Side-chain changes in a nanobody against a Myxococcales transporter

Target, a transporter from a Myxococcales bacterium, or possibly one domain of it: MNAHRELNELLAKLKPQLLDGPFVFCTLDEQAMPAASNLQPRASVMEPEGLSVVLTEAQARDLGLPYEGVFRCITLTVQSSLEAVGLTAAVATALADDGIAANVIAGRHHDHLLVPQAQASEAMQTLRRLSASVR

Starting binder, a 116-residue nanobody: EVKLVESGGGLVQPGGSLRLSCAASGSVTILVLMGWYRQTPGKQRDLVADINLIGRANYGDSVKGRFTISRDNTKNTVYLQMNSLKPEDTAVYYCYGLSSSGRGYWGQGTQVTVSS

This is the structural model for those sequences.
Amino acid sequence: MNAHRELNELLAKLKPQLLDGPFVFCTLDEQAMPAASNLQPRASVMEPEGLSVVLTEAQARDLGLPYEGVFRCITLTVQSSLEAVGLTAAVATALADDGIAANVIAGRHHDHLLVPQAQASEAMQTLRRLSASVR
Amino acid sequence: EVKLVESGGGLVQPGGSLRLSCAASGSVTILVLMGWYRQTPGKQRDLVADINLIGRANYGDSVKGRFTISRDNTKNTVYLQMNSLKPEDTAVYYCYGLSSSGRGYWGQGTQVTVSS
């Protein structure tokens, strides 16, 4: 089996999609967690500092929650298994080579990238070039 | 330190009304969201209603149209007007507050019992 061939097939079908945004990261403490599900966050992850949640910027502003940066979400519409090797690394490397921070969230069916809002158009171009480069 | 104190619970007949109050005291901390959750034994707390600083409210589906939430920002107090009460509304009702720093606060709870 050829790992390069399998990776190139995934990259060829990457088909990145820029979602409506914008999004921000907020932290909620343990006492706030019962309310967190009612916010319907885009993603959440438990950390020692509290629950990290990805909310729309509008939600965070309506609630007065602090945040430091504004992001857009790019979904990689190719379906990949949790066992796929190299896809996340290739995507993150391509973005890093162009100076774009990528905050990767692995879903059950797709990977999602949160990139700075100012670099979202550039990030889409980088991903399209990456996908084209293996065809 | 924020302390939330509920009042207004009690026993009421089906179809009756109650008004719950919750005052935040002991701090100048701004609560950007205040509201009510309720809990029956063996279950998680469910959202009843919440309201933000500018008066935008959300309601649980089972109470829409029967309950009204409001707040008085000058008194740092949230109110829940509960009309057309049903036996299913029987629960401990907890006041909840969220600060701008993302910290949650809970009251001790007040019992509401709807029974003939």
């Amino acid at each position: 089996m050829n790992a390069h061939r399998e990776l190139n097939e995934l990259l060829a079908k990457l088909k990145p999609q820029l979602l409506d945004g914008p999004f921000v990261f907020c932290t909620l403490d343990e006492q706030a967690m019962p309310a967190a599900s009612n916010l319907q966050p885009r993603a959440s992850v438990m950390e020692p500092e509290g629950l990290s949640v990805v909310l729309t910027e509008a939600q965070a502003r309506d609630l007065g929650l602090p945040y430091e940066g504004v992001f857009r979400c790019i979904t990689l519409t190719v379906q990949s298994s949790l066992e796929a090797v190299g896809l996340t690394a290739a995507v993150a490397t391509a973005l890093a080579d162009d100076g774009i921070a990528a905050n990767v969230i692995a879903g059950r069916h797709h990977d999602h990238l949160l990139v700075p809002q100012a670099q979202a158009s550039e990030a889409m171009q980088t991903l399209r070039r990456l996908s084209a480069s293996v065809r | 330190e924020v302390k939330l104190v509920e009042s207004g619970g009690g026993l009421v007949q089906p179809g009756g009304s109650l008004r719950l109050s919750c005052a935040a005291s002991g701090s100048v901390t701004i609560l950007v969201l205040m509201g009510w959750y309720r809990q029956t034994p063996g279950k998680q707390r469910d959202l009843v209603a919440d309201i933000n600083l500018i008066g935008r409210a959300n309601y649980g589906d089972s109470v829409k149209g029967r309950f009204t939430i409001s707040r008085d920002n000058t008194k740092n107090t949230v109110y829940l007007q509960m009309n057309s009460l049903k036996p299913e509304d029987t629960a401990v009702y907890y006041c909840y507050g969220l600060s701008s720093s993302g910290r949650g606060y809970w009251g001790q709870g007040t019992q509401v019992t709807v029974s003939s």

Residues are numbered sequentially along each chain, not by an antibody scheme. All structures and binding changes here were predicted by computation, not observed.

The target site comprised helical residues between Q31 and L39 and at D62 and L63, with a neighboring strand and loops. At the start, the binder's CDR1 lay against target L63, its CDR2 formed a salt bridge with target D62, and its CDR3 held target D29. Framework residues met target Q31, P34, A35 and N38. Each candidate was built from, and compared with, the parent, meaning the leading design at that point.

1. As for V to A at position 32 in CDR1, with L to F at 98 and G to R at 104 in CDR3, the binder was predicted to end up binding worse. Alanine offered less surface than binder V32 had laid against target L63, and arginine may have crowded the backbone hydrogen bond from binder G104 to target D29. No reliable pose emerged to check either idea.

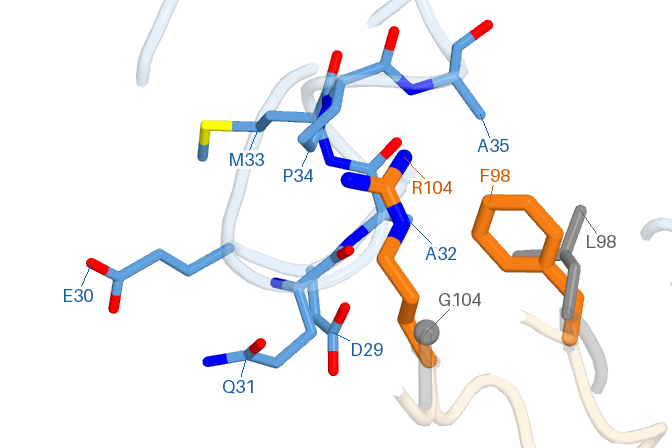
G to R at 104 and L to F at 98, overlaid on the parent's pose near target D29 to A35, with old side chains gray, new ones orange and target residues blue. Only one of the repeated predictions is pictured each time, with dashes for its possible hydrogen bonds; the text counts only contacts that most of the models share.

2. The predicted binding call for N to S at position 52 in CDR2, with Y to K at 96 and S to Y at 99 in CDR3, was a loss. Binder N52 and S99 had only grazed the target, but Y96 had rested on target A35. Lysine may have put a charge against that nonpolar spot, although the new pose was uncertain.

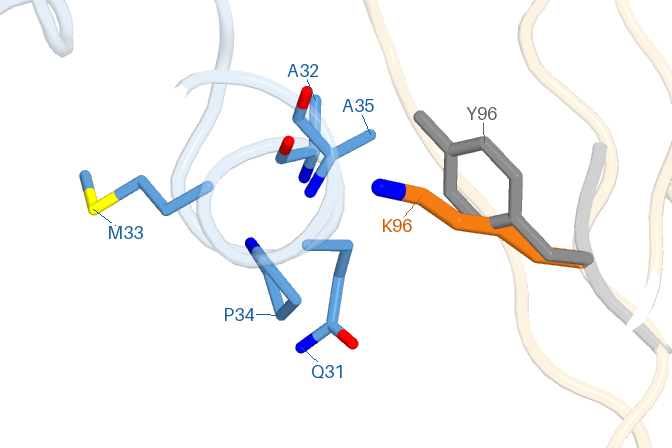
Y to K at 96, overlaid on the parent's pose beside target Q31 to A35.

3. With L to I at both position 33 in CDR1 and position 53 in CDR2, predicted binding fell. Binder L33 had leaned on target L63, while L53 had no steady partner. Isoleucine keeps leucine's size but branches nearer the backbone. Without a dependable pose, the contacts did not explain the loss.

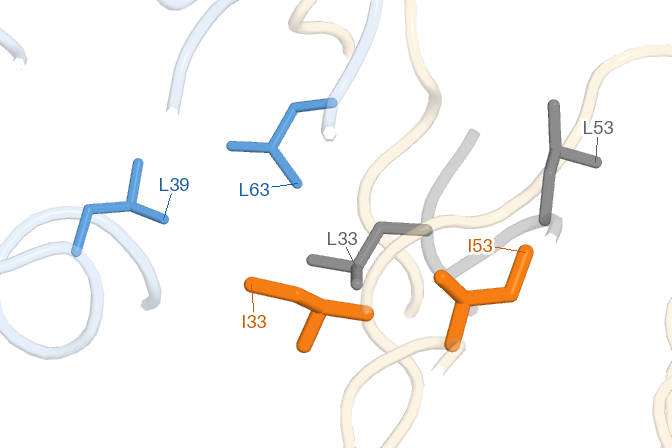
L to I at 33 and 53, with target L39 and L63.

4. S to Y at position 99 with S to H at 100, both in CDR3, was computed to be unfavorable for binding. The binder's two serines had skimmed the target's G64 to P66 loop. Two rings may have been too bulky there, but their placement was unresolved. The starting design remained the parent.

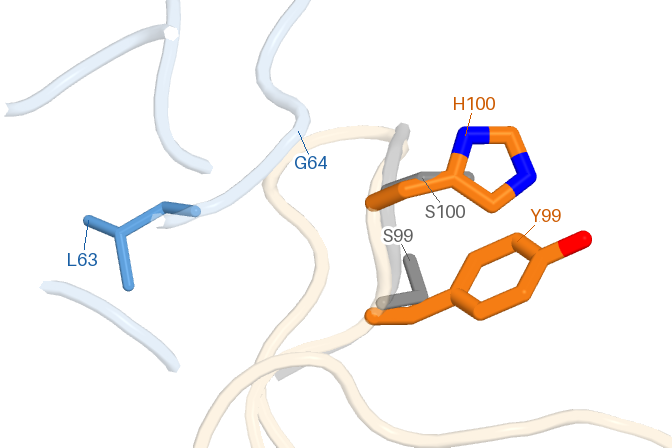
S to Y at 99 and S to H at 100, near target L63 and G64.

5. With L to I at position 33, I to L at 54 in CDR2 and G to R at 102 in CDR3, the model indicated that binding would probably be improved. The pose shifted. Binder residue 33 left target L63 for A35, N38 and L39, while binder L54, at a position with no steady contact before, settled against target D62 and L63. Binder R102 kept the backbone hydrogen bond to target D29 and added packing on L28 and P66, a role suited to arginine's long hydrocarbon stem.

Binder D50 and N52 gained hydrogen bonds to target N38. In exchange, binder Y37 and W106 lost theirs to target N38 and Q31, and binder R56 lost its salt bridge to target D62. Broader packing plausibly outweighed these losses, though no change could be credited alone. This candidate became the parent.

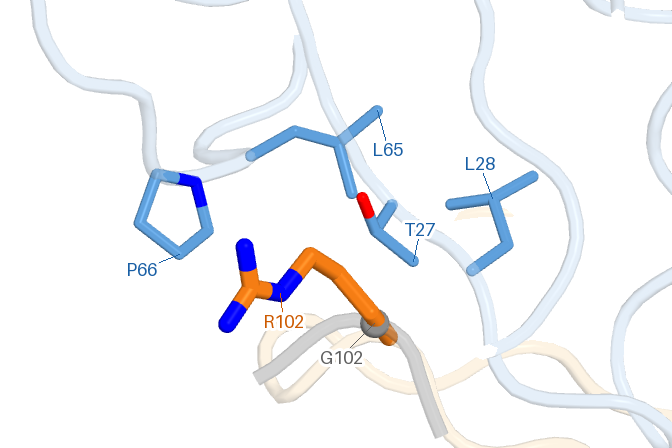
G to R at 102, with target T27, L28, L65 and P66.

6. As for L to N at position 54, Y to M at 96 and R to N at 103 in CDR3, the binder was predicted to end up binding far worse. The changes removed the binder's leucine from target L63 and its arginine from target D29. Methionine also lacked the hydroxyl with which binder Y96 could bond to the backbone of target Q31 and A32. No clear pose showed which mattered.

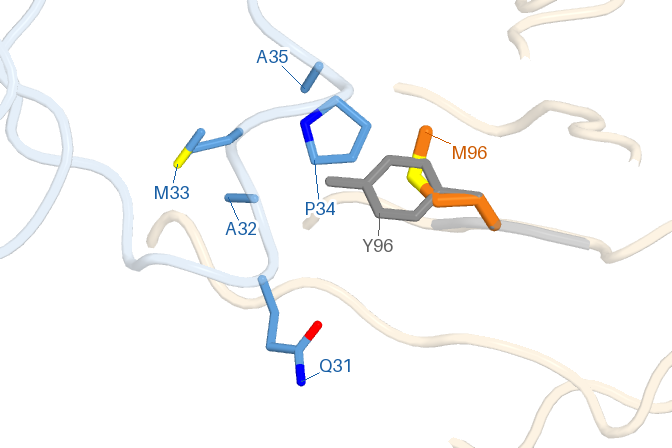
Y to M at 96, overlaid on the parent's pose beside target Q31 to A35.

7. The computed binding call for S to D at position 100 with R to S at 103 was a large loss. Binder S100 had little contact to lose, whereas R103 had lain against the acidic target D29. Removing that positive charge was a plausible cost, but the complex could not be modelled with confidence.

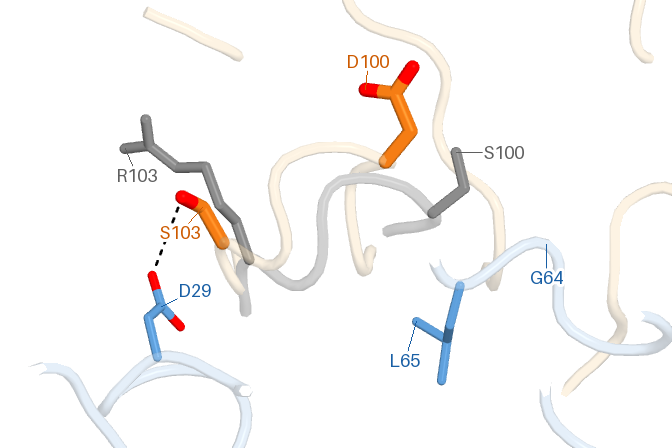
S to D at 100 and R to S at 103, near target D29, G64 and L65.

8. With L to I at position 54 and Y to A at 96, predicted binding fell steeply. Position 54 reverted to a residue that had made no steady contact in the starting design. Alanine stripped away the binder ring that had covered target P34 and A35 and left no side-chain hydrogen bonding. Either could have contributed, and the pose was unsettled.

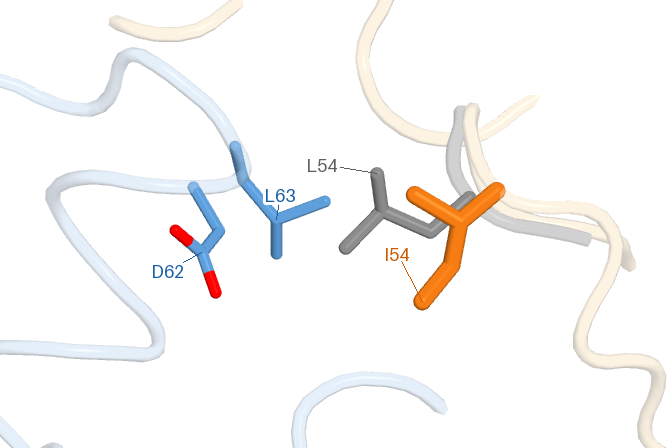
L to I at 54, overlaid on the parent's pose beside target D62 and L63.

9. L to K at position 54, L to V at 98 and S to H at 100 were together predicted to be strongly unfavorable for binding. Lysine might have paired with target D62, but it replaced a nonpolar partner for L63. Valine may have fallen short of target A32 and A35, which binder L98 had reached. The model offered no trustworthy arrangement.

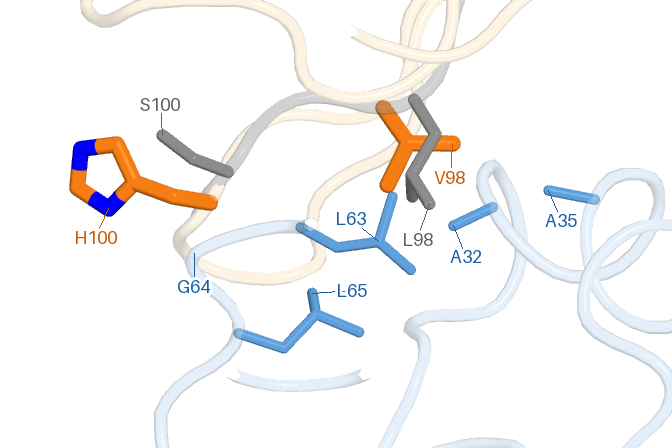
L to V at 98 and S to H at 100, near target A32, A35 and L63 to L65.

10. With L to R at position 53, N to Y at 58 in CDR2 and L to A at 98, modelled binding would probably be badly compromised. Binder L53 had just brushed target L63, as N58 had brushed target S37 and N38. Shortening binder L98 was the most evident sacrifice of packing, though added bulk at the edges could also have hurt. The pose remained in doubt.

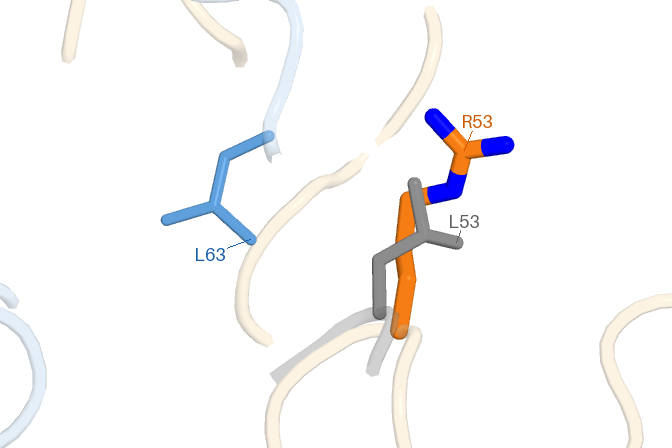
L to R at 53, overlaid on the parent's pose near target L63.

11. As for V to Y at position 32 with I to H at 33, the binder was expected to end up binding worse. Binder V32 had fitted against target L63, and I33 against target A35, N38 and L39. Larger, more polar rings may have suited these contacts poorly, but no firm pose supported that inference.

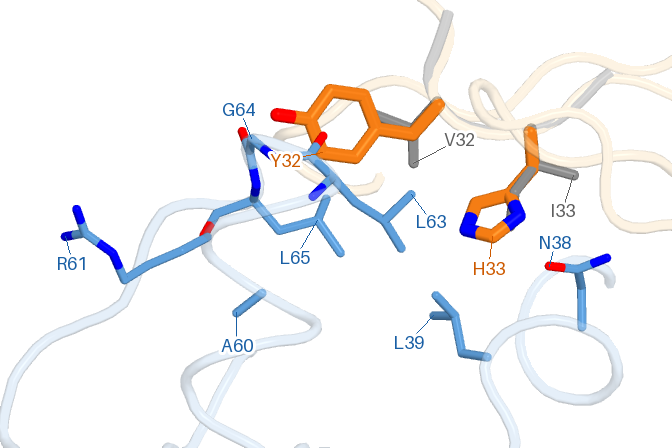
V to Y at 32 and I to H at 33, overlaid on the parent's pose near target N38, L39 and A60 to L65.

12. The predicted binding call for D to I at position 50 with N to Y at 52, both in CDR2, was a heavy loss. Both original binder residues had hydrogen-bonded to target N38. Isoleucine's side chain cannot do so, and tyrosine holds its polar group much farther out. The target's amide may have lost both partners, though the geometry was undetermined.

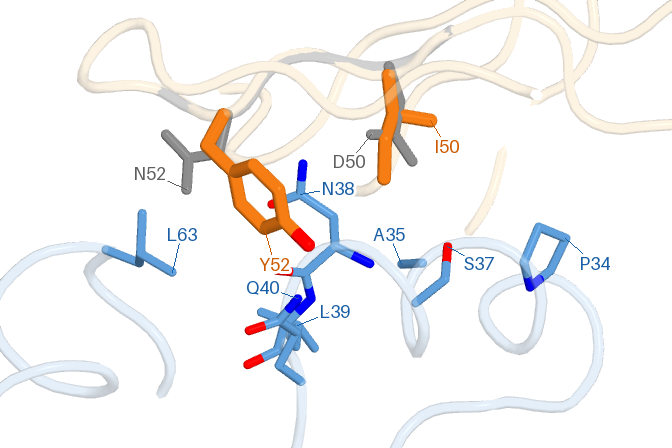
D to I at 50 and N to Y at 52, overlaid on the parent's pose around target N38, L39 and L63.

13. With V to W at position 32 and D to N at 50, computed binding dropped sharply. Tryptophan may have overfilled the space beside target L63. Asparagine kept the size of binder D50 but removed its charge and turned one hydrogen-bond acceptor into a donor, possibly a poorer match for target N38. No convincing pose separated the effects.

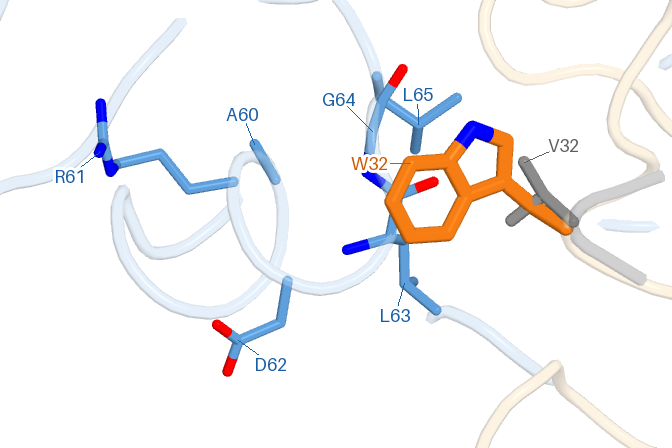
V to W at 32, overlaid on the parent's pose beside target A60 to L65.

14. R to S at position 102 with G to R at 104 was predicted to be highly unfavorable for binding. Serine could hardly span target L28 and P66 as binder R102 had. Both binder positions had also bonded to target D29 through their backbone, which replacing the flexible glycine may have strained. The resulting arrangement was unclear.

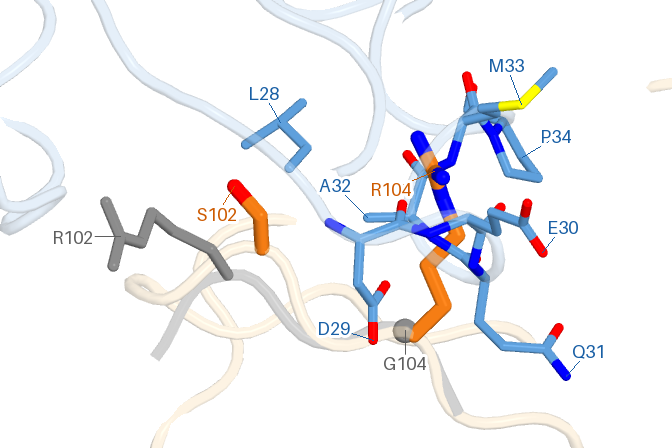
R to S at 102 and G to R at 104, overlaid on the parent's pose along target L28 to P34.

15. With R to N at position 103 and G to A at 104, the model suggested that binding would probably be severely compromised. Both binder residues had met target D29. Losing the charge, or adding even a methyl group at the glycine, may have disturbed that contact, but no secure pose was found. Candidate 5 remained the parent.

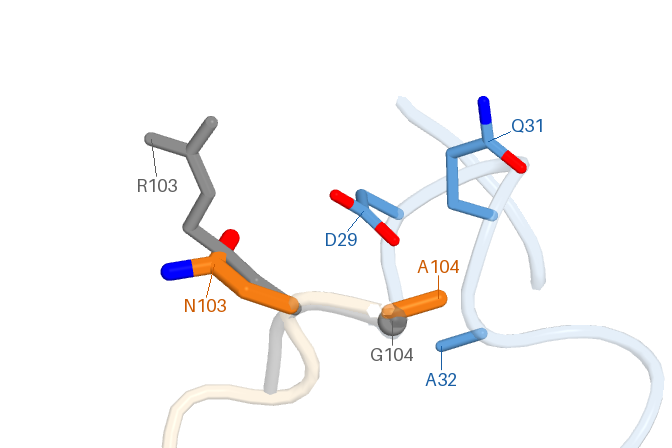
R to N at 103 and G to A at 104, overlaid on the parent's pose near target D29, Q31 and A32.

16. As for Y to N at position 96 with S to D at 100, the binder was predicted to end up binding far better. Binder N96 kept the hydrogen bond to the backbone of target Q31 and the packing on P34, while giving up target A32 and A35. Binder D100 only skimmed target G64 and P66. The gains appeared elsewhere: binder V32 reached target L65, L98 reached target L28, and R102 hydrogen-bonded to the backbone of target P66.

A compact amide may have let the surfaces settle closer while preserving a bond that the earlier lysine, methionine and alanine were less suited to make. Neither change was tested alone, and D100 had also appeared in the losing candidate 7. Both were carried into the new parent.

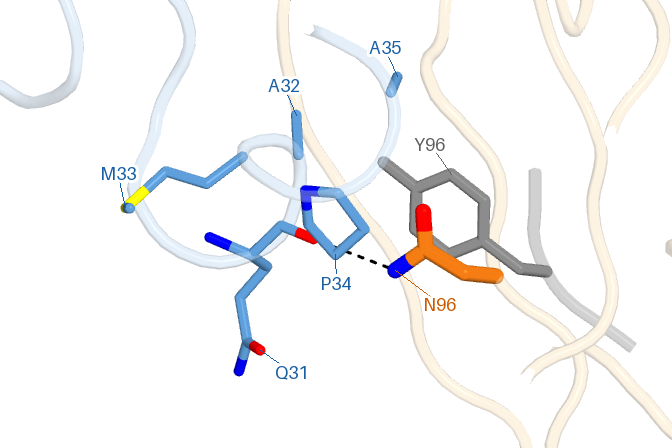
Y to N at 96, with target Q31 to A35.

17. The computed binding call for L to N at position 54, N to S at 96 and D to T at 100 was a large loss. Asparagine again replaced the binder's nonpolar contact with target L63, and serine may have been too short to reach the backbone of target Q31. Binder D100 had offered little direct contact. With the pose uncertain, the cause stayed open.

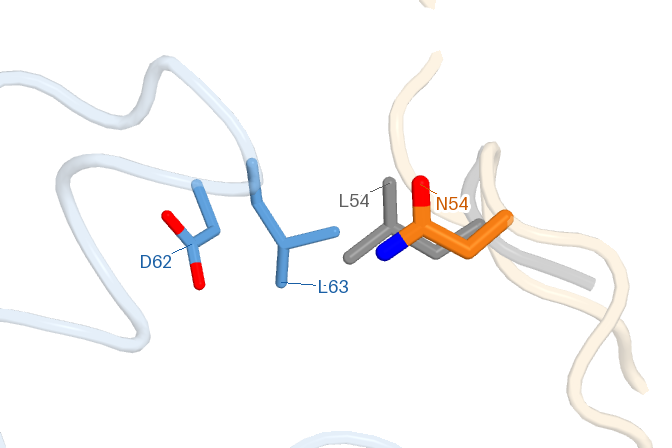
L to N at 54, overlaid on the parent's pose beside target D62 and L63.

Candidate 16 was the best design overall, with a confidently modelled interface and far better predicted binding than the start. It carried L to I at 33, I to L at 54, Y to N at 96, S to D at 100 and G to R at 102.

Final binder: EVKLVESGGGLVQPGGSLRLSCAASGSVTILVIMGWYRQTPGKQRDLVADINLLGRANYGDSVKGRFTISRDNTKNTVYLQMNSLKPEDTAVYYCNGLSDSRRGYWGQGTQVTVSS

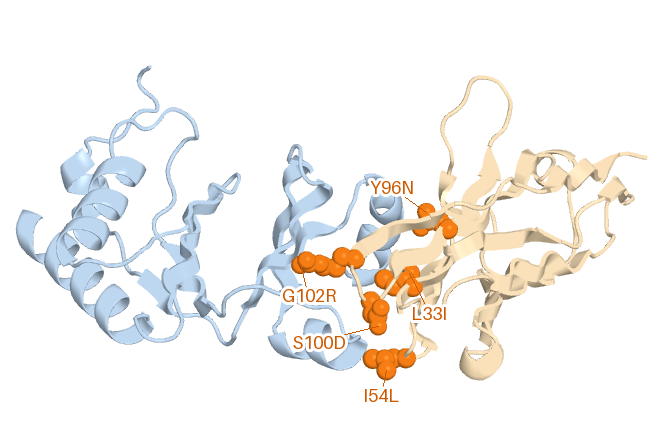
The final complex, with the target pale blue, the binder pale orange and side chains that differ from the start as orange spheres.

For this target, the predictions favored aliphatic side chains on the nonpolar patches: binder V32 and L54 around target L63, I33 against target A35 and L39, and L98 against target L28, A32 and A35. They favored short polar partners elsewhere, with binder D50 and N52 at target N38 and N96 at the backbone of target Q31. Binder R102 supplied reach to target T27, L28 and P66 and, with G104, backbone bonds to target D29. Framework Y37 and W106 flanked target P34.

The predictions argued against rings at binder positions 32, 33 and 52, replacing L54, shortening L98, and disturbing R102 through G104. Because changes always came in groups, these preferences describe combinations more securely than single residues.